# Antibody substitutions against the toxin RelE

The target is the addiction module toxin RelE, from unclassified Gammaproteobacteria.

Target sequence: MRIFKTKSFHRWAKCESVSDVMLKKAVNEITQGLIDADLGGGLLKKRVARQGEGKRSGFRILIAYRPTVRLIFLFGYAKNERDNIIQSELILLRDFSRHFLNDSDMEMQVRIKRGELIEVF

Starting antibody Fv, numbered sequentially along each chain: VH: QVQLVQSGPEVKKPGASVKVSCKASGYFFELFAISWVRQAPGQGLEWLGWIFLFPGSTNYAQKFQGRVTMTTDTSTSTASMELRSLRSDDTAVYYCARDVSVDDKDRSGKRPTWFDPWGQGTLVTVSS VL: DIQMTQSPVSLSASVGDRVTITCRASQSISNFLNWYQQKPGRAPKLLIYYTSTLHTGGPSRFSGRGSETEFSLTISSLQPEDFATYYCQQRYSDSTTFGQGTKLEIK

Backbone model:
């Protein structure tokens, strides 16, 4: 199964010190069915524990997932910054999830070449 | 809590440029297009263009082609609009607005869209 | 560009009146027509999208109808807070355009 980050998620993860090791741990949990919500269209929500304890309670990450095929980290946010995803965001997030999951492997390579996606090895 | 907060008023001379900024909060900034609309004193609304972060494209109204540039900075959730070669008839309040849609598609496969929210507006005055 | 023409340009009405504002498109825009309200010194605010769908939390006295090229906004019983300028907007093309506005004044 191939794993990717959007450019936007990569920037957020860098700013919040979310490492690829932490992301691979989250992937392992997701493949075992350990998710916070199934939001439709292959879109999932997952809690990720903070490294280095602080006042922030933890992160939420939004993921496009098709079992055995691919997983794409779309966006992340801290729980203390917002409670929920608003409906207008959810509409667009599902669209993005479907687009990324339905792309051919060749189309995915084009996105990587353009810098829209970053593969996680 | 979705908000668009714009930069303060500007006074410019003819021939100068102006850059108006629009800081977004309360939503995933990258998911939505930002449009720019202006309103001259006592006049109606005139659309200048939009910028869409995914895939990072712009669409400018034909009247403003060559004079307008729209950009974003995702690290600060800020959209900016620059208007060059200013004339006195560019005096207006400039608004940013978020482009929003519903899940349901029309029979044509197109979703209804509208502007919500709008920024508070930025007065740009162009005078000698 | 798709031209949007509003009628009337201005009107005066009393509290409690039924008011209708029209908007005509220069070509068919299906039902991709929105209405905004703007009070003096403030940004426009969405009232109605997709011809007839009232924005969440909007007053039920506002209604929209029409299709293709002919549209109207109706206020069933005018309230003091409804004195404003109203704009139609087409969202059919990628280059959105607004009507010139209808100023609604008390009297």

All structures and binding effects here are computed, not measured.

## Heavy-chain leucine 31 to glutamate and serine 101 to glutamine

Does this variant bind more tightly than its parent, the starting design? No, it is predicted to bind far less tightly, and has no reliable pose. In CDR-H1, Leu31 nestles among the target's Phe75, Glu89, Leu92, Leu93 and Phe96, while Ser101 in CDR-H3 only grazes the target. Burying a carboxylate in that oily patch, beside another acid, is probably costly, though the glutamine may share the blame.

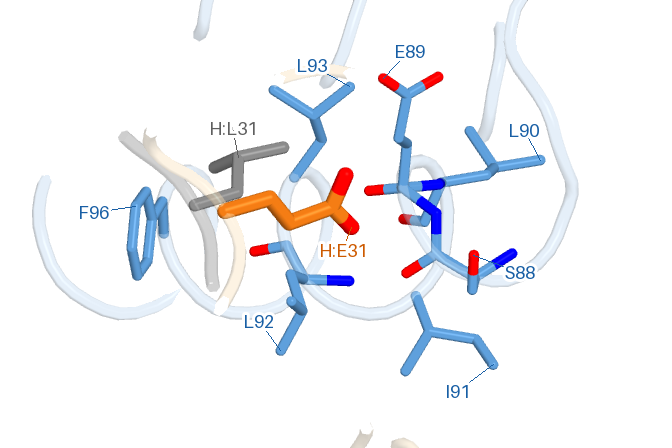
Heavy-chain leucine 31 to glutamate, laid onto the parent's pose near Glu89, Leu92, Leu93 and Phe96, with the old side chain gray, the new one orange and the target blue. Only one of the repeated predictions is pictured each time, with dashes for its possible hydrogen bonds; a bond that most other predictions lack is treated as absent in the text.

## Heavy-chain glycine 26 to aspartate and phenylalanine 28 to leucine

Is this pair predicted to make a better binder? No, a far worse one, with no dependable placement. Both positions lie in CDR-H1. Gly26 brushes the target's Arg82, whereas Phe28 rests against Leu62, Phe75, Tyr77, Arg82 and Glu89, also hydrogen-bonding to Glu89 through the backbone. Leucine may be too small to replace the ring, and losing glycine could strain the loop.

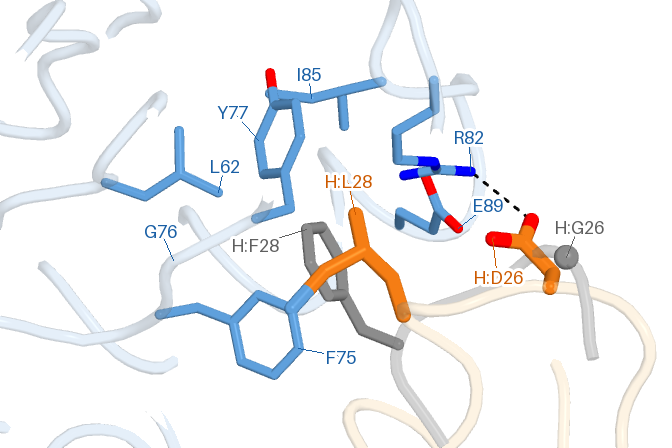
Heavy-chain phenylalanine 28 to leucine and glycine 26 to aspartate, with the target's Phe75, Tyr77, Arg82 and Glu89.

## Heavy-chain valine 102 to threonine and arginine 111 to lysine

Would you pick this CDR-H3 variant over the parent? The prediction makes it the poorer binder, with an uncertain pose. Val102 skims the target's Ile91. Arg111 leans on Ile91 and forms a salt bridge with Asp95, despite the like charge of Arg98 nearby. Lysine keeps the charge, so arginine's reach and flat, hydrogen-bonding tip may matter, although the threonine could also contribute.

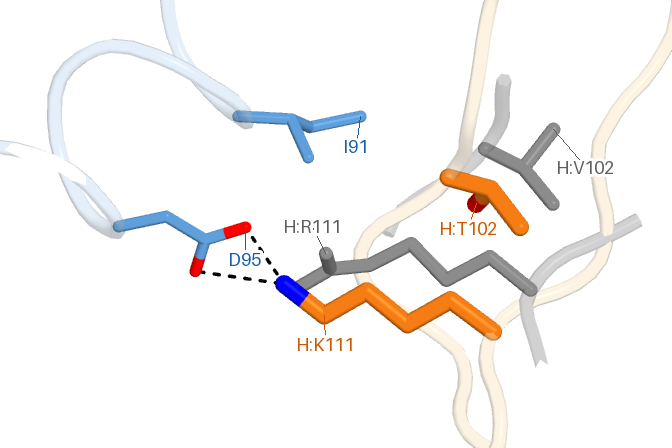
Heavy-chain arginine 111 to lysine and valine 102 to threonine, with the target's Ile91 and Asp95.

## Heavy-chain phenylalanine 32 to lysine

Does this substitution make the antibody less effective? Yes, predicted binding is weaker, and the model cannot settle on a pose. Phe32 in CDR-H1 lies along Ser88, Glu89 and Leu92 of the target's helix. Lysine might look like a partner for Glu89, but this single change suggests that a ring covering the helix is worth more than a possible charge pair.

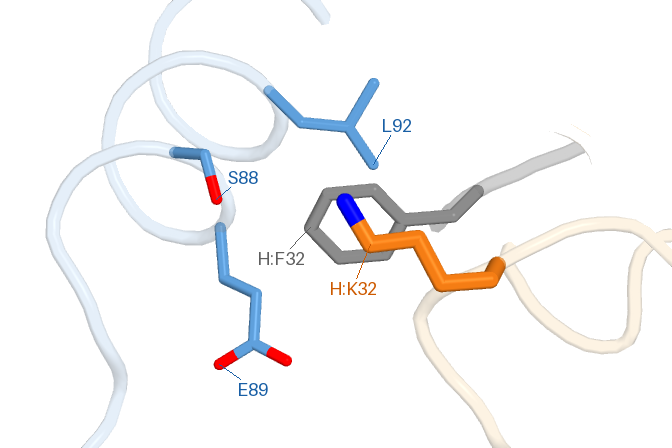
Heavy-chain phenylalanine 32 to lysine, with the target's Ser88, Glu89 and Leu92.

## Heavy-chain leucine 31 to histidine and valine 100 to asparagine

Does this variant hold the target more tightly? No, far less tightly in the model, and its position is unresolved. Val100 in CDR-H3 has only a glancing contact with the target's Ser88. Histidine, like glutamate earlier, brings polar atoms to the hydrophobic patch that Leu31 fills. That is the likelier cause, but neither substitution is tested alone.

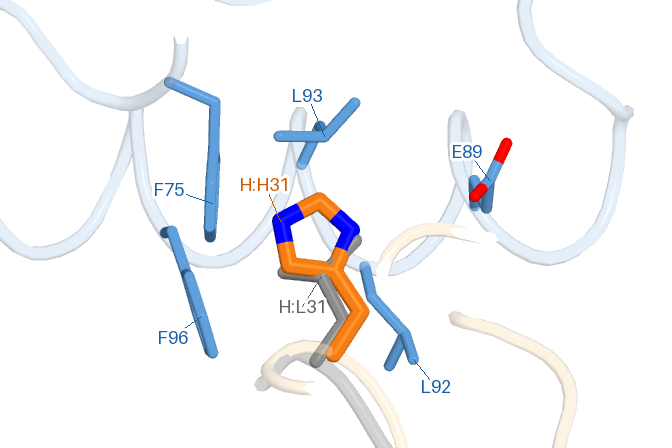
Heavy-chain leucine 31 to histidine, laid onto the parent's pose beside the target's Phe75, Leu92, Leu93 and Phe96.

## Heavy-chain aspartate 103 to glutamate

Is the glutamate variant predicted to be the better binder? Yes, it is. Asp103 in CDR-H3 lies against the target's Ile91. Glu103 keeps that contact and adds a salt bridge with Arg94, apparently because one extra methylene brings the charge within reach. This variant becomes the parent.

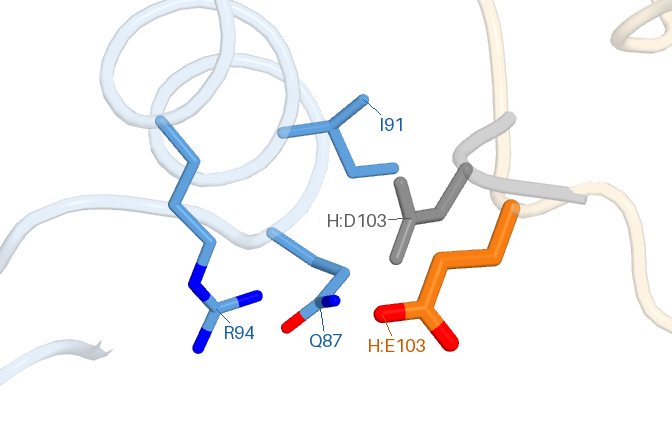
Heavy-chain aspartate 103 to glutamate, with the target's Gln87, Ile91 and Arg94.

## Heavy-chain glutamate 103 to aspartate and serine 108 to proline

Should we prefer this version to the parent? No, it is computed to be a far poorer binder. Asp103 still meets the target's Ile91 but loses the bridge to Arg94. Position 108 makes no lasting contact as either residue. Since the drop exceeds the previous round's gain, proline may also be distorting CDR-H3. The parent keeps Glu103.

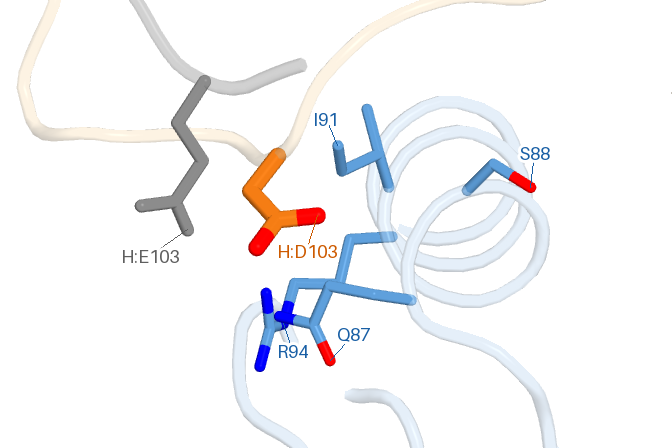
Heavy-chain glutamate 103 to aspartate, with the target's Gln87, Ile91 and Arg94.

## Heavy-chain phenylalanine 28 to leucine and leucine 31 to alanine

Do these substitutions weaken binding? Yes, the predicted loss is large, and no trustworthy pose remains. Phe28 and Leu31 both contact the target's Phe75 and Glu89, and shrinking them together probably leaves that surface poorly filled. Nonpolar character alone seems insufficient without the right size.

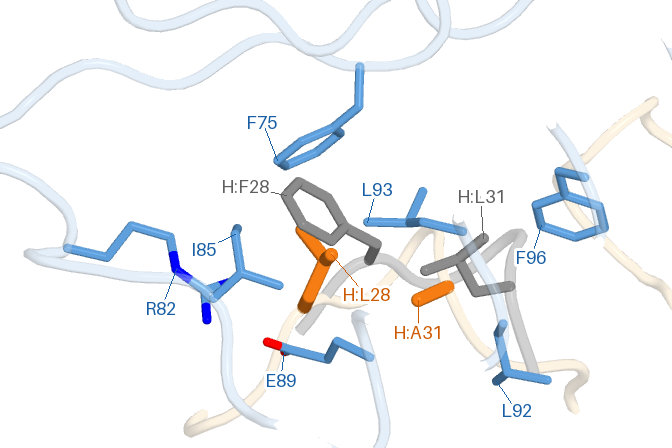
Heavy-chain phenylalanine 28 to leucine and leucine 31 to alanine, with the target's Phe75, Glu89, Leu93 and Phe96.

## Heavy-chain valine 102 to proline and arginine 111 to glycine

Does this pair tighten binding? No, modelled binding is far weaker, with no clear docking position. Glycine has no side chain to replace Arg111 against the target's Ile91 and Asp95. Proline restricts the backbone where Val102 had only a light contact with Ile91. Lost contacts, a reshaped CDR-H3 or both could be responsible.

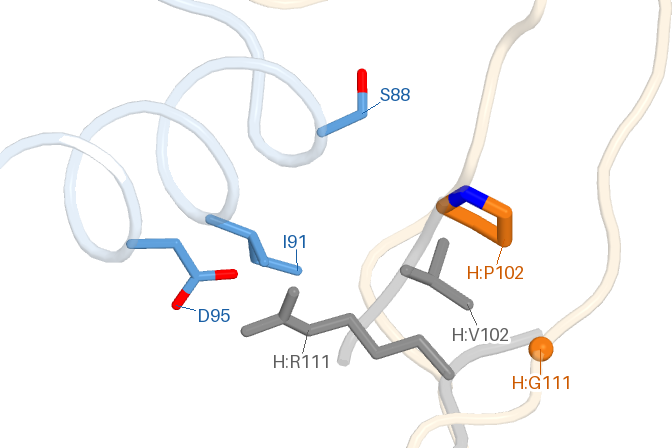
Heavy-chain arginine 111 to glycine and valine 102 to proline, with the target's Ser88, Ile91 and Asp95.

## Heavy-chain proline 55 to phenylalanine and glycine 56 to aspartate

Is this CDR-H2 variant predicted to outdo the parent? Yes, it comes out better. Pro55 merely grazes the target's Glu116, and Gly56 has no regular partner. Now Phe55 sits against Phe100 and Glu116, while Asp56 forms a salt bridge with Lys7. Added aromatic contact and complementary charge could both help.

The pose also shifts. Heavy-chain Leu53 gains contact and a backbone hydrogen bond with the target's Arg11, and Phe54 reaches Thr6. In exchange, heavy-chain Phe28, Glu30 and Leu31 lose packing with Leu62, Ser8 and Leu92, respectively. Both substitutions carry forward.

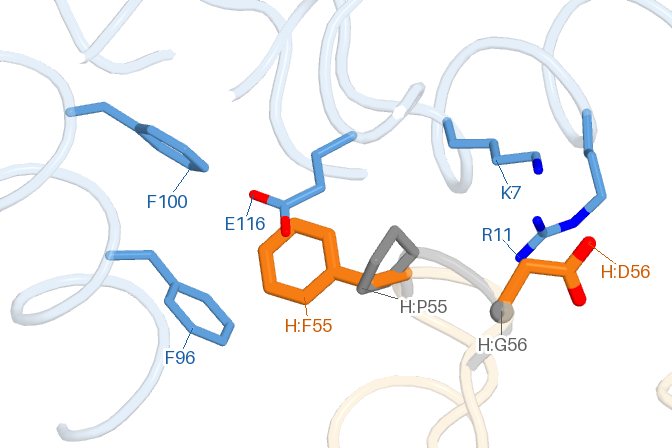
Heavy-chain proline 55 to phenylalanine and glycine 56 to aspartate, with the parent laid onto the variant's pose near Lys7, Arg11, Phe100 and Glu116.

## Heavy-chain valine 102 to serine and light-chain asparagine 31 to lysine

Is this version a better binder? No, the two are predicted to be on a par, and the parent stays. Ser102 skims the target's Ile91 as valine does, and light-chain position 31, in CDR-L1, makes no steady contact either way. Elsewhere, heavy-chain Glu103 trades its Arg94 bridge for a hydrogen bond to Gln87, among other small exchanges. Tolerance of serine here hints that the loss in round three comes mainly from replacing Arg111.

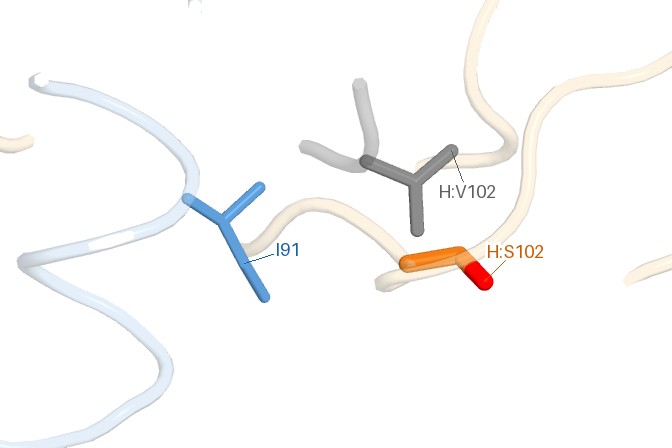
Heavy-chain valine 102 to serine, with the target's Ile91.

## Heavy-chain phenylalanine 52 to arginine and serine 101 to valine

Does this pair make the antibody less effective? No, it is predicted to be more effective, and becomes the parent. Ser101 only brushes the target's Ile91 and Leu92, whereas Val101 fits against Leu92, a natural partner for a small hydrophobic group. Arg52 in CDR-H2 gives up phenylalanine's contact with Phe96, and heavy-chain Leu53 and Phe55 loosen from Arg11 and Glu116. Valine offers the clearer explanation, but its effect is not isolated.

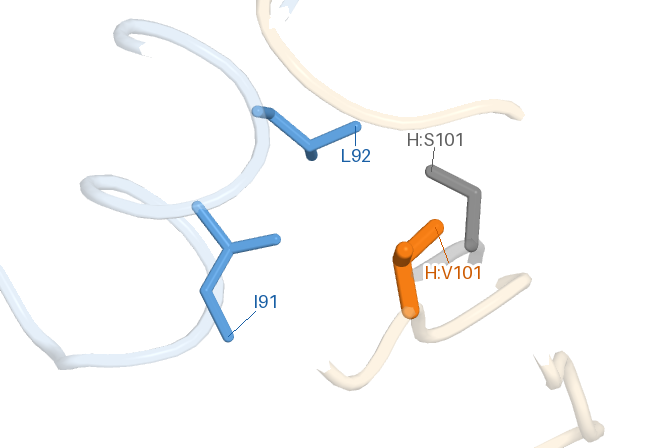
Heavy-chain serine 101 to valine, with the target's Ile91 and Leu92.

## Heavy-chain leucine 53 to alanine and proline 112 to alanine

Does the double alanine variant bind more tightly? Yes, according to the prediction, and it replaces the parent. The substituted residues' own contacts do not explain why: position 53 grazes the target's Arg11 before and after, and position 112 in CDR-H3 has no steady partner. The loops may settle differently, since heavy-chain Arg52 now meets Phe96 and Phe55 reaches His99, although Arg111 loses some packing with Asp95.

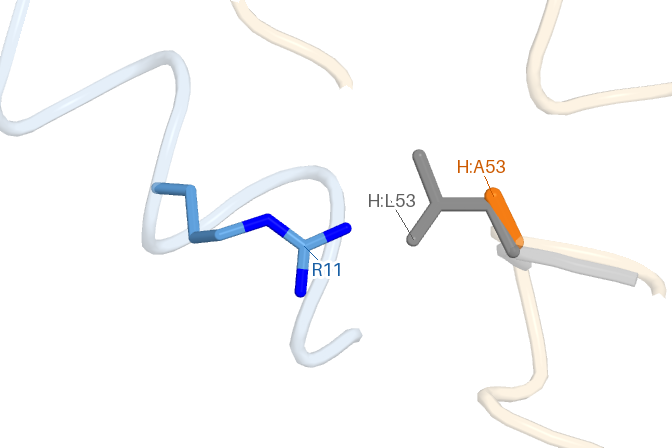
Heavy-chain leucine 53 to alanine, with the target's Arg11.

## Heavy-chain glutamate 30 to leucine and arginine 111 to asparagine

Is this variant predicted to be the better binder? No, it is predicted to be worse, so the parent stays. Leu30 in CDR-H1 touches the target's Ser8 and Phe75 but cannot make glutamate's hydrogen bond to Ser8. Asn111 escapes the like charge of Arg98, yet loses Ile91 and reduces the Asp95 salt bridge to a hydrogen bond. Heavy-chain Phe54 also slips from Ser8. The lost polar interactions plausibly outweigh the relief from repulsion.

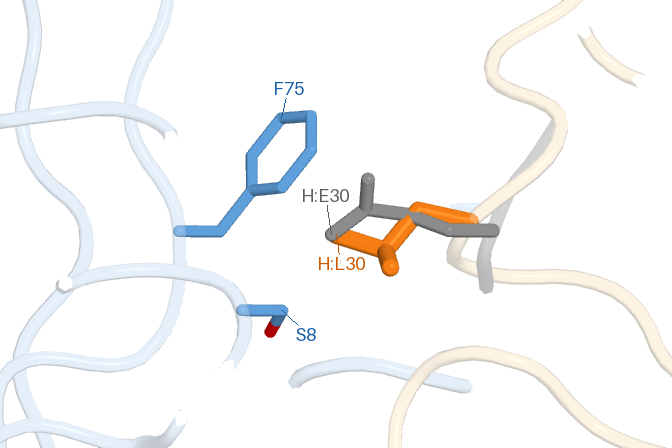
Heavy-chain glutamate 30 to leucine, with the target's Ser8 and Phe75.

## What this target wants from a binder

The best design comes from round thirteen and carries heavy-chain Arg52, Ala53, Phe55, Asp56, Val101, Glu103 and Ala112. It is predicted to bind far better than the start, with a confidently modelled interface.

Final sequence: VH: QVQLVQSGPEVKKPGASVKVSCKASGYFFELFAISWVRQAPGQGLEWLGWIRAFFDSTNYAQKFQGRVTMTTDTSTSTASMELRSLRSDDTAVYYCARDVVVEDKDRSGKRATWFDPWGQGTLVTVSS VL: DIQMTQSPVSLSASVGDRVTITCRASQSISNFLNWYQQKPGRAPKLLIYYTSTLHTGGPSRFSGRGSETEFSLTISSLQPEDFATYYCQQRYSDSTTFGQGTKLEIK

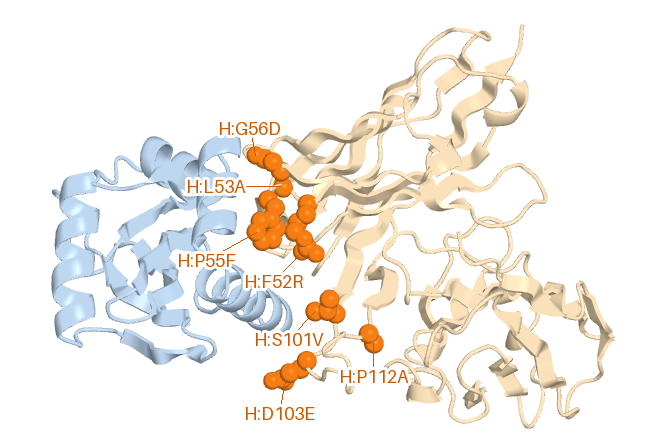
The final complex, with the target pale blue, the antibody pale orange and side chains that differ from the start as orange spheres.

The predictions favor a hydrophobic center supplied by the heavy chain. Phe28, Leu31 and Phe32 cover the target's strand residues Phe75 and Tyr77 and the adjacent helix from Ser88 to Phe96. Aromatic Phe54 and Phe55 extend that cover to Phe100, and compact Val101 meets Ile91 and Leu92.

Around this center, they favor polar side chains with the right charge and reach: heavy-chain Glu30 for the target's Ser8, Asp56 for Lys7 and Arg11, Glu103 for Arg94, and Arg111 for Asp95.

They disfavor smaller or polar replacements at heavy-chain 28, 31 and 32, shortening Glu103, replacing Arg111, and introducing proline at 102 or 108. Most of these lessons come from paired substitutions, so the firmest are the two tested alone: phenylalanine over lysine at 32, and glutamate over aspartate at 103.